Fitting a helical minibinder to a helix-turn-helix protein

The target is an HTH domain-containing protein from Weissella, possibly a single domain of it. Its site mixes charged and polar side chains with exposed hydrophobic ones. A binder must cover the greasy surface while repaying each polar group for the water it displaces.

Target sequence: MSEETLTEQLEQLVAMLPEGAEKPVSIADVATQLNTNKRTITAWVAFLINHKGVPIGSRRSTPSGYYLITSDEERNNAIAPLTAQALEELKRAEKLRSIDLHTWRNNFNDNKKSNHRRAIEHA

Starting binder, 86 residues: EKLITLNDIDDMIDNGDSDEDIIEAMKKFLKENFSDEAYKKMVSLLEEAAEILSEISPEDEAADKLYHDFVLLVLEFDDKGYYKNQ

Co-folded model of the target and the binder:
């Protein structure tokens, strides 16, 4: 019962996805139809992409929502924002990896003193 | 004795229930739907995720992130056949 229920809901989600980005289905409509919530739908989409290989794109502009990717153009448009977000996260992680935990306050305090002195001298 | 649903847990997040109460509801959901062996493993992973997220996330974002990871955990174990009714 429970396995078939989740499997049936995931199959229904995929069946709701239109082909192409022109008329995506809104996350609110999907959540309502499947008697669930937006947080759950977001997680289900992630699972379908990562573990089931379903080519789900997300359109952010109006009309916003989910669709099945049907062309290289749509694939590239779906990937680009994910890649940009991932790059910013990687940049942040690399910065955190490189920060000297023993000296960072010295650098922060030196910049603070320099900026404070500059402001006082020009006041 | 009412069975806990994912919608019940989502409602608790929207209502601003404590993280402790939300985690206990998640554990109840796991206990009700998975074998005892899977339950023990899933609770261990859930508690680890909750601890990490409480340390690194703003308080108002931690529950949302934990819920997302929780649902993925449920789906992964269900996909591998650990649901009770299998």

All structures and outcomes here are computed predictions, and none is a laboratory measurement.

The binder starts with helix 1 against the target's N35, N37 and R39, and helix 4 running from that arginine past the target's A43, W44 and F47 to K52. Its C-terminal loop lies by the target's N-terminus. Each variant is built from, and compared with, the best design so far, called the parent. Mutations always refer to the binder.

The I13->E + N33->D + Y83->F + N85->T variant's predicted affinity falls sharply, and it has no reliable pose. In the parent, I13 on helix 1 rests against the target's R39, and loop residue Y83 against the target's S2 and L6. Glutamate might seem a natural partner for arginine, but here it may crowd the binder's acidic D10 and D14. The parent stays.

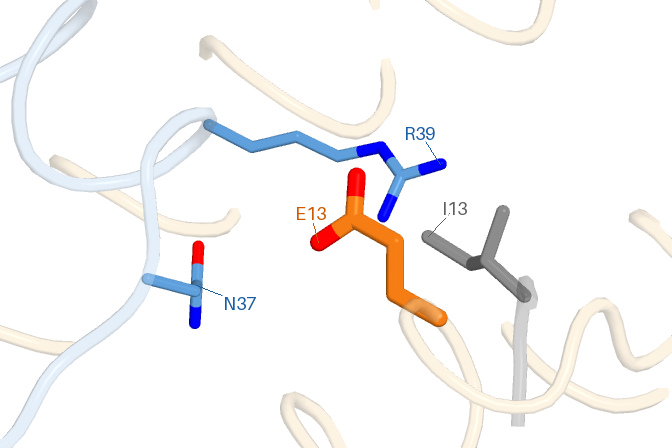
I13->E laid onto the parent's pose near the target's N37 and R39, with the old side chain gray, the new one orange and target residues blue. These views use one predicted model apiece and draw its polar contacts as dashes; some don't hold up in repeat predictions, and the text doesn't count them.

The binder bearing D79->E is predicted to stick better than the parent. On helix 4, the longer acid keeps the salt bridge to the target's K52 but stops leaning on the target's F47. An extra methylene may let it reach the lysine more comfortably, though the contacts alone do not explain the gain. This variant becomes the parent.

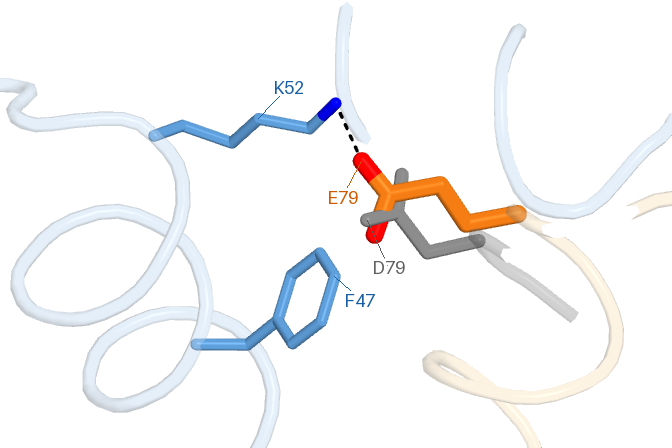
D79->E with the target's F47 and K52.

Introducing L6->I + D64->L + L75->I is expected to lower binding greatly, leaving no dependable pose. Helix 4 gives up D64, which pairs with the target's R39, and reshapes L75, which nestles among the target's L6, W44 and F47. Leucine cannot form a salt bridge, and isoleucine branches closer to the backbone, so either change could hurt. None is kept.

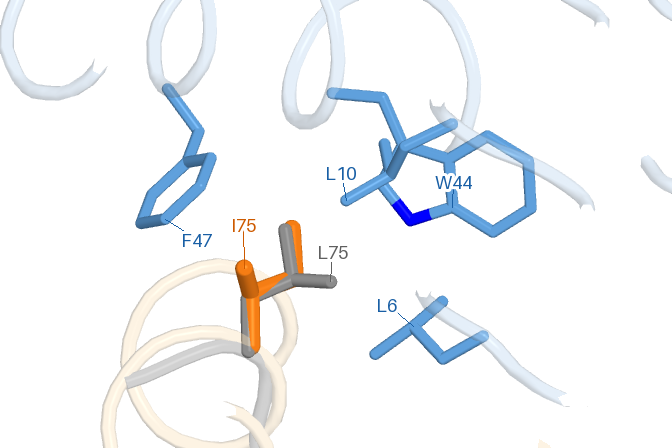
L75->I with the target's L6, L10, W44 and F47.

For D10->Q + D64->W + E76->F + Q86->N, predicted affinity drops steeply and the placement is uncertain. The parent's D10 and D64 both form salt bridges with the target's R39, while E76 lies against the target's H51. Removing both acids plausibly leaves the arginine poorly compensated. The parent is unchanged.

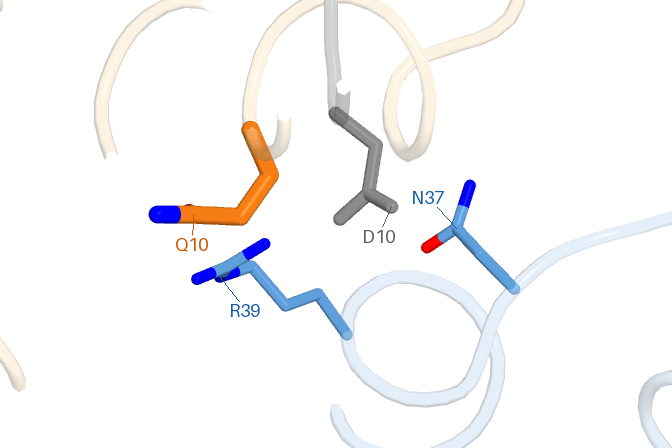
D10->Q laid onto the parent's pose, with the target's N37 and R39.

With I13->V + D64->E + L72->I, the binder is modelled as sticking worse than the parent. V13 still touches the target's R39, E64 still pairs with it, and I72 on helix 4 adds the target's A43 to its contact with F47. Since the contacts survive, they offer no clear reason for the decline. The variant is dropped.

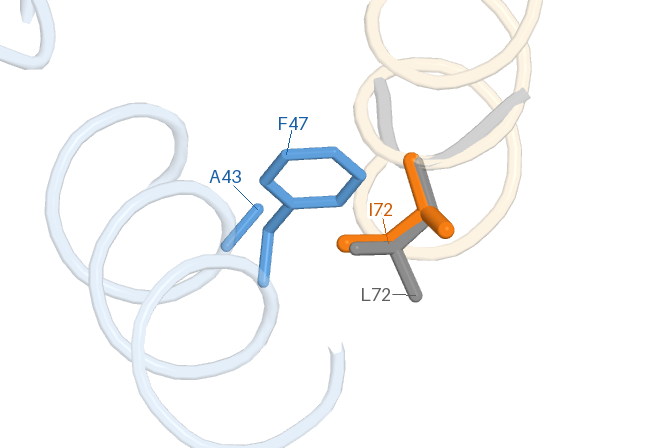
L72->I with the target's A43 and F47.

Introducing N7->F + D64->E + Y67->R is predicted to weaken binding severely, and no trustworthy pose emerges. The parent's N7, on helix 1, hydrogen-bonds to the target's N35 backbone and N37, which a phenyl ring cannot do. Its Y67, on helix 4, lies on the target's R39 and hydrogen-bonds to T40, so arginine there could bring like charges together. The parent remains.

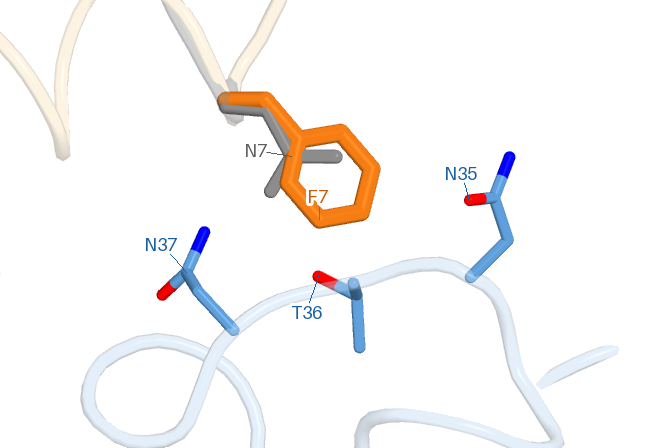
N7->F laid onto the parent's pose, with the target's N35, T36 and N37.

The D10->N + K41->L + H68->I + D78->A variant's computed affinity is roughly maintained. N10 trades the salt bridge to the target's R39 for a hydrogen bond, so a neutral amide seems acceptable there. On helix 4, I68 keeps the target's A43 but loses T42, and A78 only grazes the target's E3 and L6. Binder position 41 has no lasting target contact. The parent is retained.

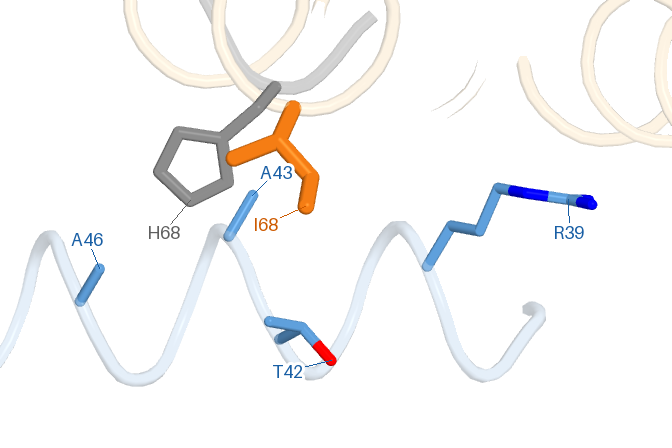
H68->I with the target's R39, T42, A43 and A46.

The binder carrying N7->D + I13->M + D64->F + E79->D is predicted to stick far worse, in a shifted pose. D7 hydrogen-bonds to the target's T36 and N37 but loses the N35 backbone, perhaps because a carboxylate cannot donate a hydrogen bond. M13 hardly reaches the target's R39, and F64 merely leans on it where there was a salt bridge. D79 also undoes the earlier gain. Nothing carries forward.

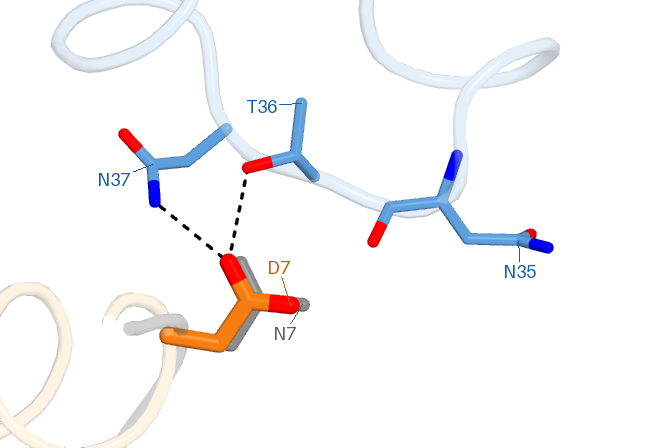
N7->D with the target's N35, T36 and N37.

Introducing E76->F alone is expected to leave binding about intact. The glutamate on helix 4 touches the target's H51, and the new ring touches both H51 and F47. More hydrophobic contact therefore need not help, and this mutation is unlikely to explain the earlier four-mutation loss by itself. The parent keeps E76.

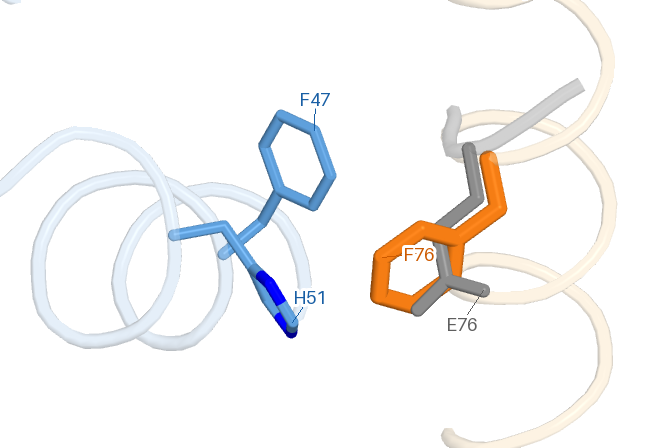
E76->F with the target's F47 and H51.

Predicted affinity increases for D10->N + H68->I + D78->A + Y83->M. N10 again hydrogen-bonds to the target's R39, I68 covers the target's T42 and A43, and A78 makes little contact. In the loop, flexible M83 settles on the target's S2 and E3, where this parent's tyrosine has no steady hold. The other three mutations were neutral alongside K41->L, which points toward methionine without isolating it. All four enter the new parent.

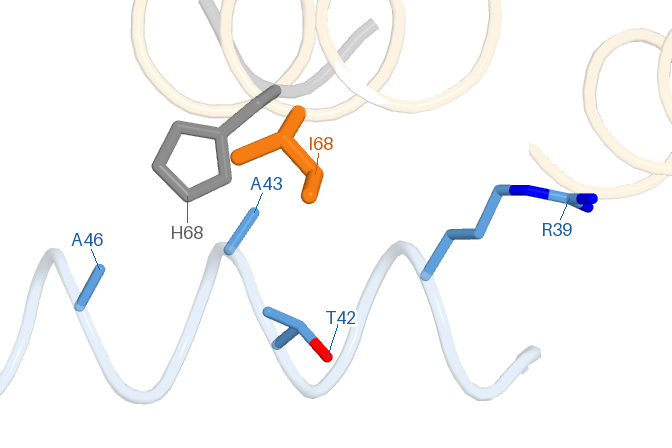
H68->I with the target's R39, T42, A43 and A46.

The binder bearing L6->I + I13->W + Y67->F is computed to stick much worse than the parent. I6 on helix 1 preserves the contact with the target's M1, but W13 scarcely meets the target's R39, suggesting that the large ring fits badly. F67 still lies on the target's R39 and T40, without the hydroxyl that bonded to T40. The parent stands.

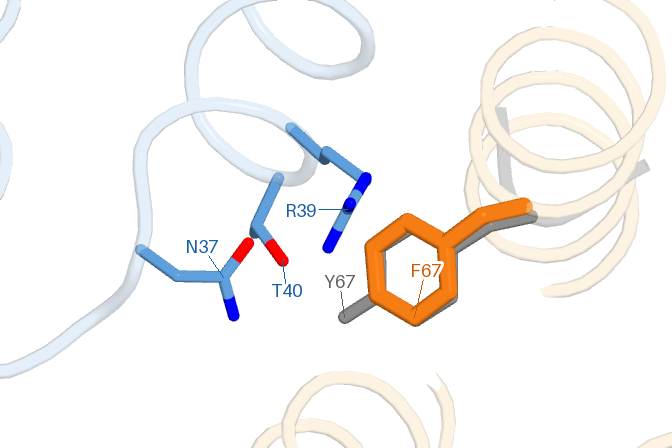
Y67->F with the target's N37, R39 and T40.

Introducing A49->K + L72->I + N85->P is predicted to raise binding. I72 holds the target's A43 and releases F47, while K49 on helix 3 and P85 in the loop have no steady target contacts. The binder's Q86 now rests on the target's M1 and S2, possibly because proline stiffens the tail. L72->I also appeared in a weaker variant, so credit is hard to assign. This trio passes into the new parent.

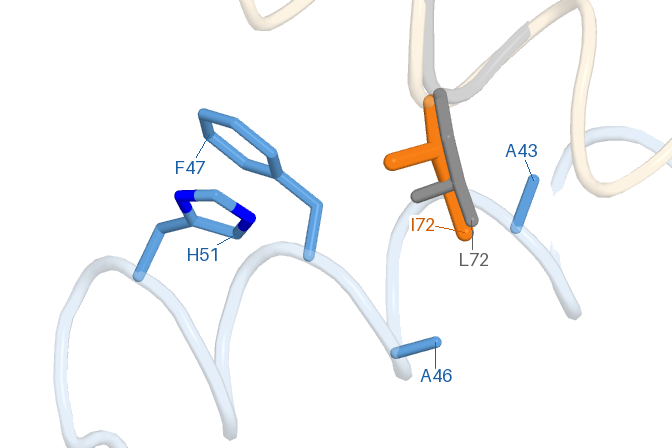
L72->I with the target's A43, A46, F47 and H51.

The E24->A + S35->T + E51->K variant's modelled affinity is essentially maintained. These positions, in helix 2, a loop and helix 3, have no stable target contact before or after, which may be why even a charge reversal matters little. The parent is kept.

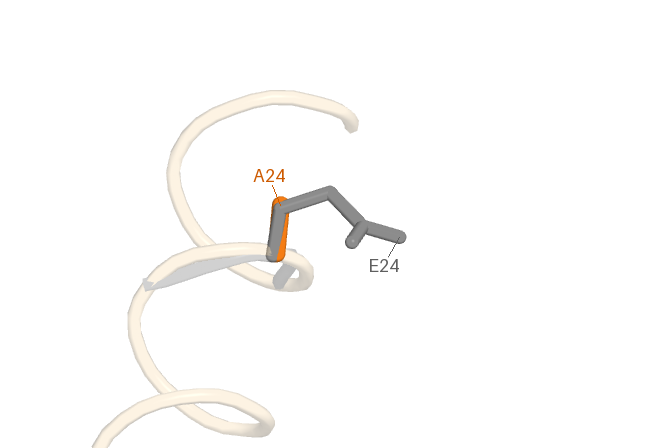
E24->A, with no target residue near enough to draw.

With D64->Y + Y67->I + L75->Y, the binder is expected to stick far worse, and its pose is unresolved. Helix 4 loses an acid facing the target's R39 and a hydroxyl facing the target's T40. Tyrosine may also be too bulky for leucine's place among the target's L6, W44 and F47. The variant is discarded.

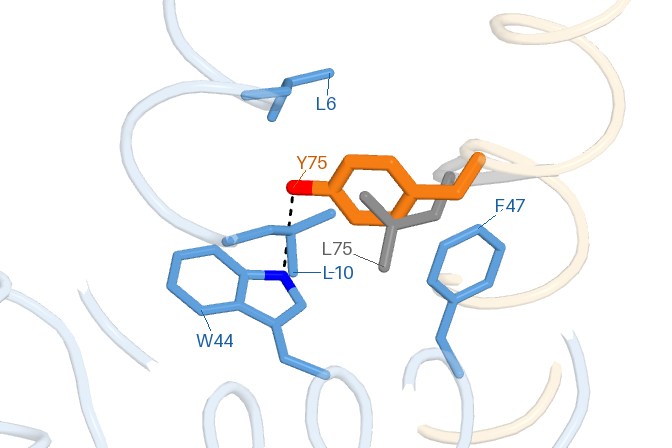
L75->Y with the target's L6, L10, W44 and F47.

Introducing L6->H + N10->D + V71->T + M83->F is predicted to lower binding greatly. D10 restores the salt bridge to the target's R39, but H6 leaves the target's M1, and F83 misses the target's L6, which methionine reaches. T71 on helix 4 sets a polar group against the target's A43. The binder's N7 and N33 also lose hydrogen bonds to the target backbone, suggesting a wider loosening. The parent stays.

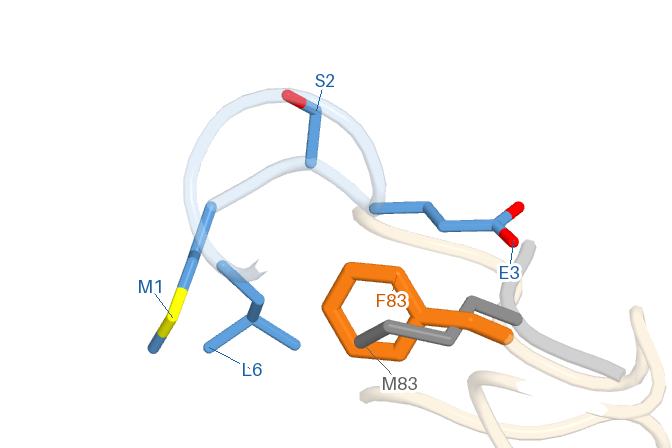
M83->F with the target's M1, S2, E3 and L6.

For L6->Q + A78->I + M83->Y + Q86->T, computed affinity decreases. I78 gains contact with the target's E3, and Y83 hydrogen-bonds to the target's M1 backbone but, like phenylalanine, misses the target's L6. Both Q6 and T86 lose their hold on the target's M1, so the N-terminus seems less well enclosed. These mutations are left behind.

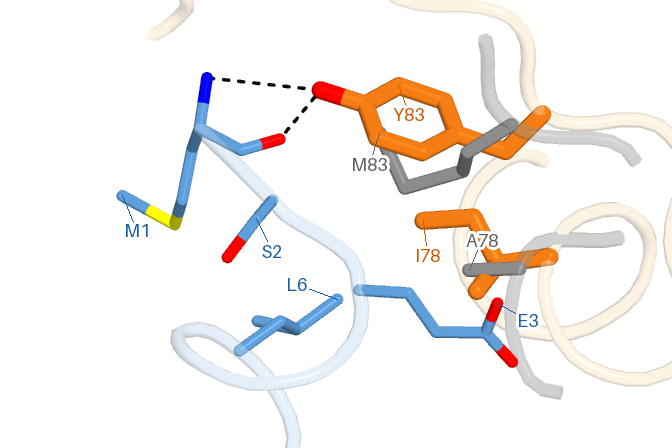
M83->Y and A78->I with the target's M1, S2, E3 and L6.

The binder carrying I13->V + F29->Q + L75->K + E79->D is predicted to stick much worse, with no convincing pose. Lysine would bring a charge among the target's L6, W44 and F47, a likely penalty, while D79 shortens the partner of the target's K52. The parent's F29 on helix 2 only brushes the target, so replacing it may matter more to the fold. The parent is unchanged.

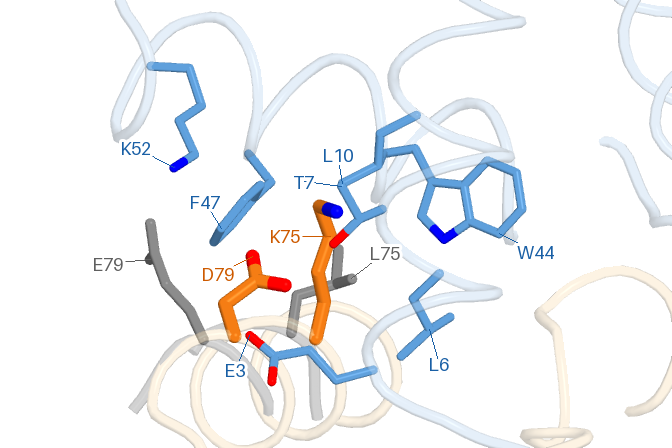
L75->K and E79->D laid onto the parent's pose, with the target's L6, W44, F47 and K52 among the residues drawn.

Introducing I13->V + D60->Q + Y67->F + Q86->N is expected to leave binding about the same. V13 and F67 both stay on the target's R39, although F67 gives up T40. In the loops, N86 only skims the target's M1 and S2, and position 60 remains without steady contact. The tyrosine hydroxyl thus looks dispensable, shifting suspicion for the L6->I + I13->W + Y67->F loss toward its first two mutations. The parent is retained.

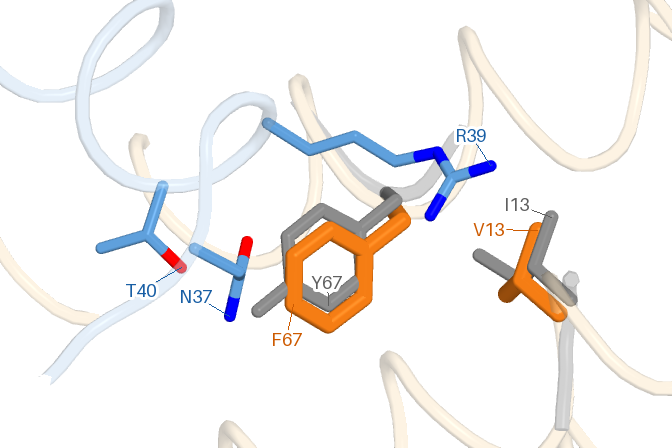
Y67->F and I13->V with the target's N37, R39 and T40.

The best design overall carries D10->N + A49->K + H68->I + L72->I + D78->A + D79->E + Y83->M + N85->P. It is predicted to bind far better than the starting design, with a confidently modelled interface.

Final sequence: EKLITLNDINDMIDNGDSDEDIIEAMKKFLKENFSDEAYKKMVSLLEEKAEILSEISPEDEAADKLYIDFVILVLEFAEKGYMKPQ

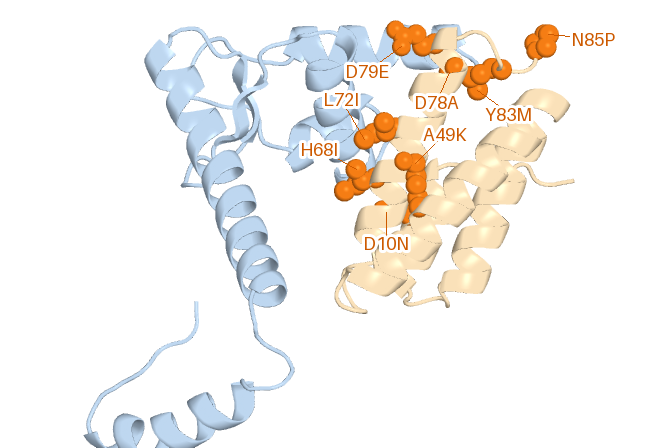
The final complex, with the target pale blue, the binder pale orange and side chains that differ from the start as orange spheres.

Because most mutations came in groups, the lessons are largely inferences. Around the target's R39, the predictions favor aspartates at binder positions 14 and 64, a compact aliphatic residue at 13 and an aromatic ring at 67, with asparagine sufficient at 10. They also favor the binder's N7 as a hydrogen-bond partner for the target's N35 and N37.

Further along, they favor aliphatic residues at binder positions 68, 71 and 72 over the target's A43, and leucine at 75 against the target's L6, W44 and F47. Glutamate at 79, facing the target's K52, is the only gain traced to a single mutation. At the target's N-terminus, the favored binder has leucine at 6 and methionine at 83, possibly helped by proline at 85.

The predictions argue against replacing the binder's L6, N7, D64 or L75, since every variant doing so fares worse. They also discourage bulk or charge at binder position 13, a positive charge at 67 and a return to an aromatic ring at 83.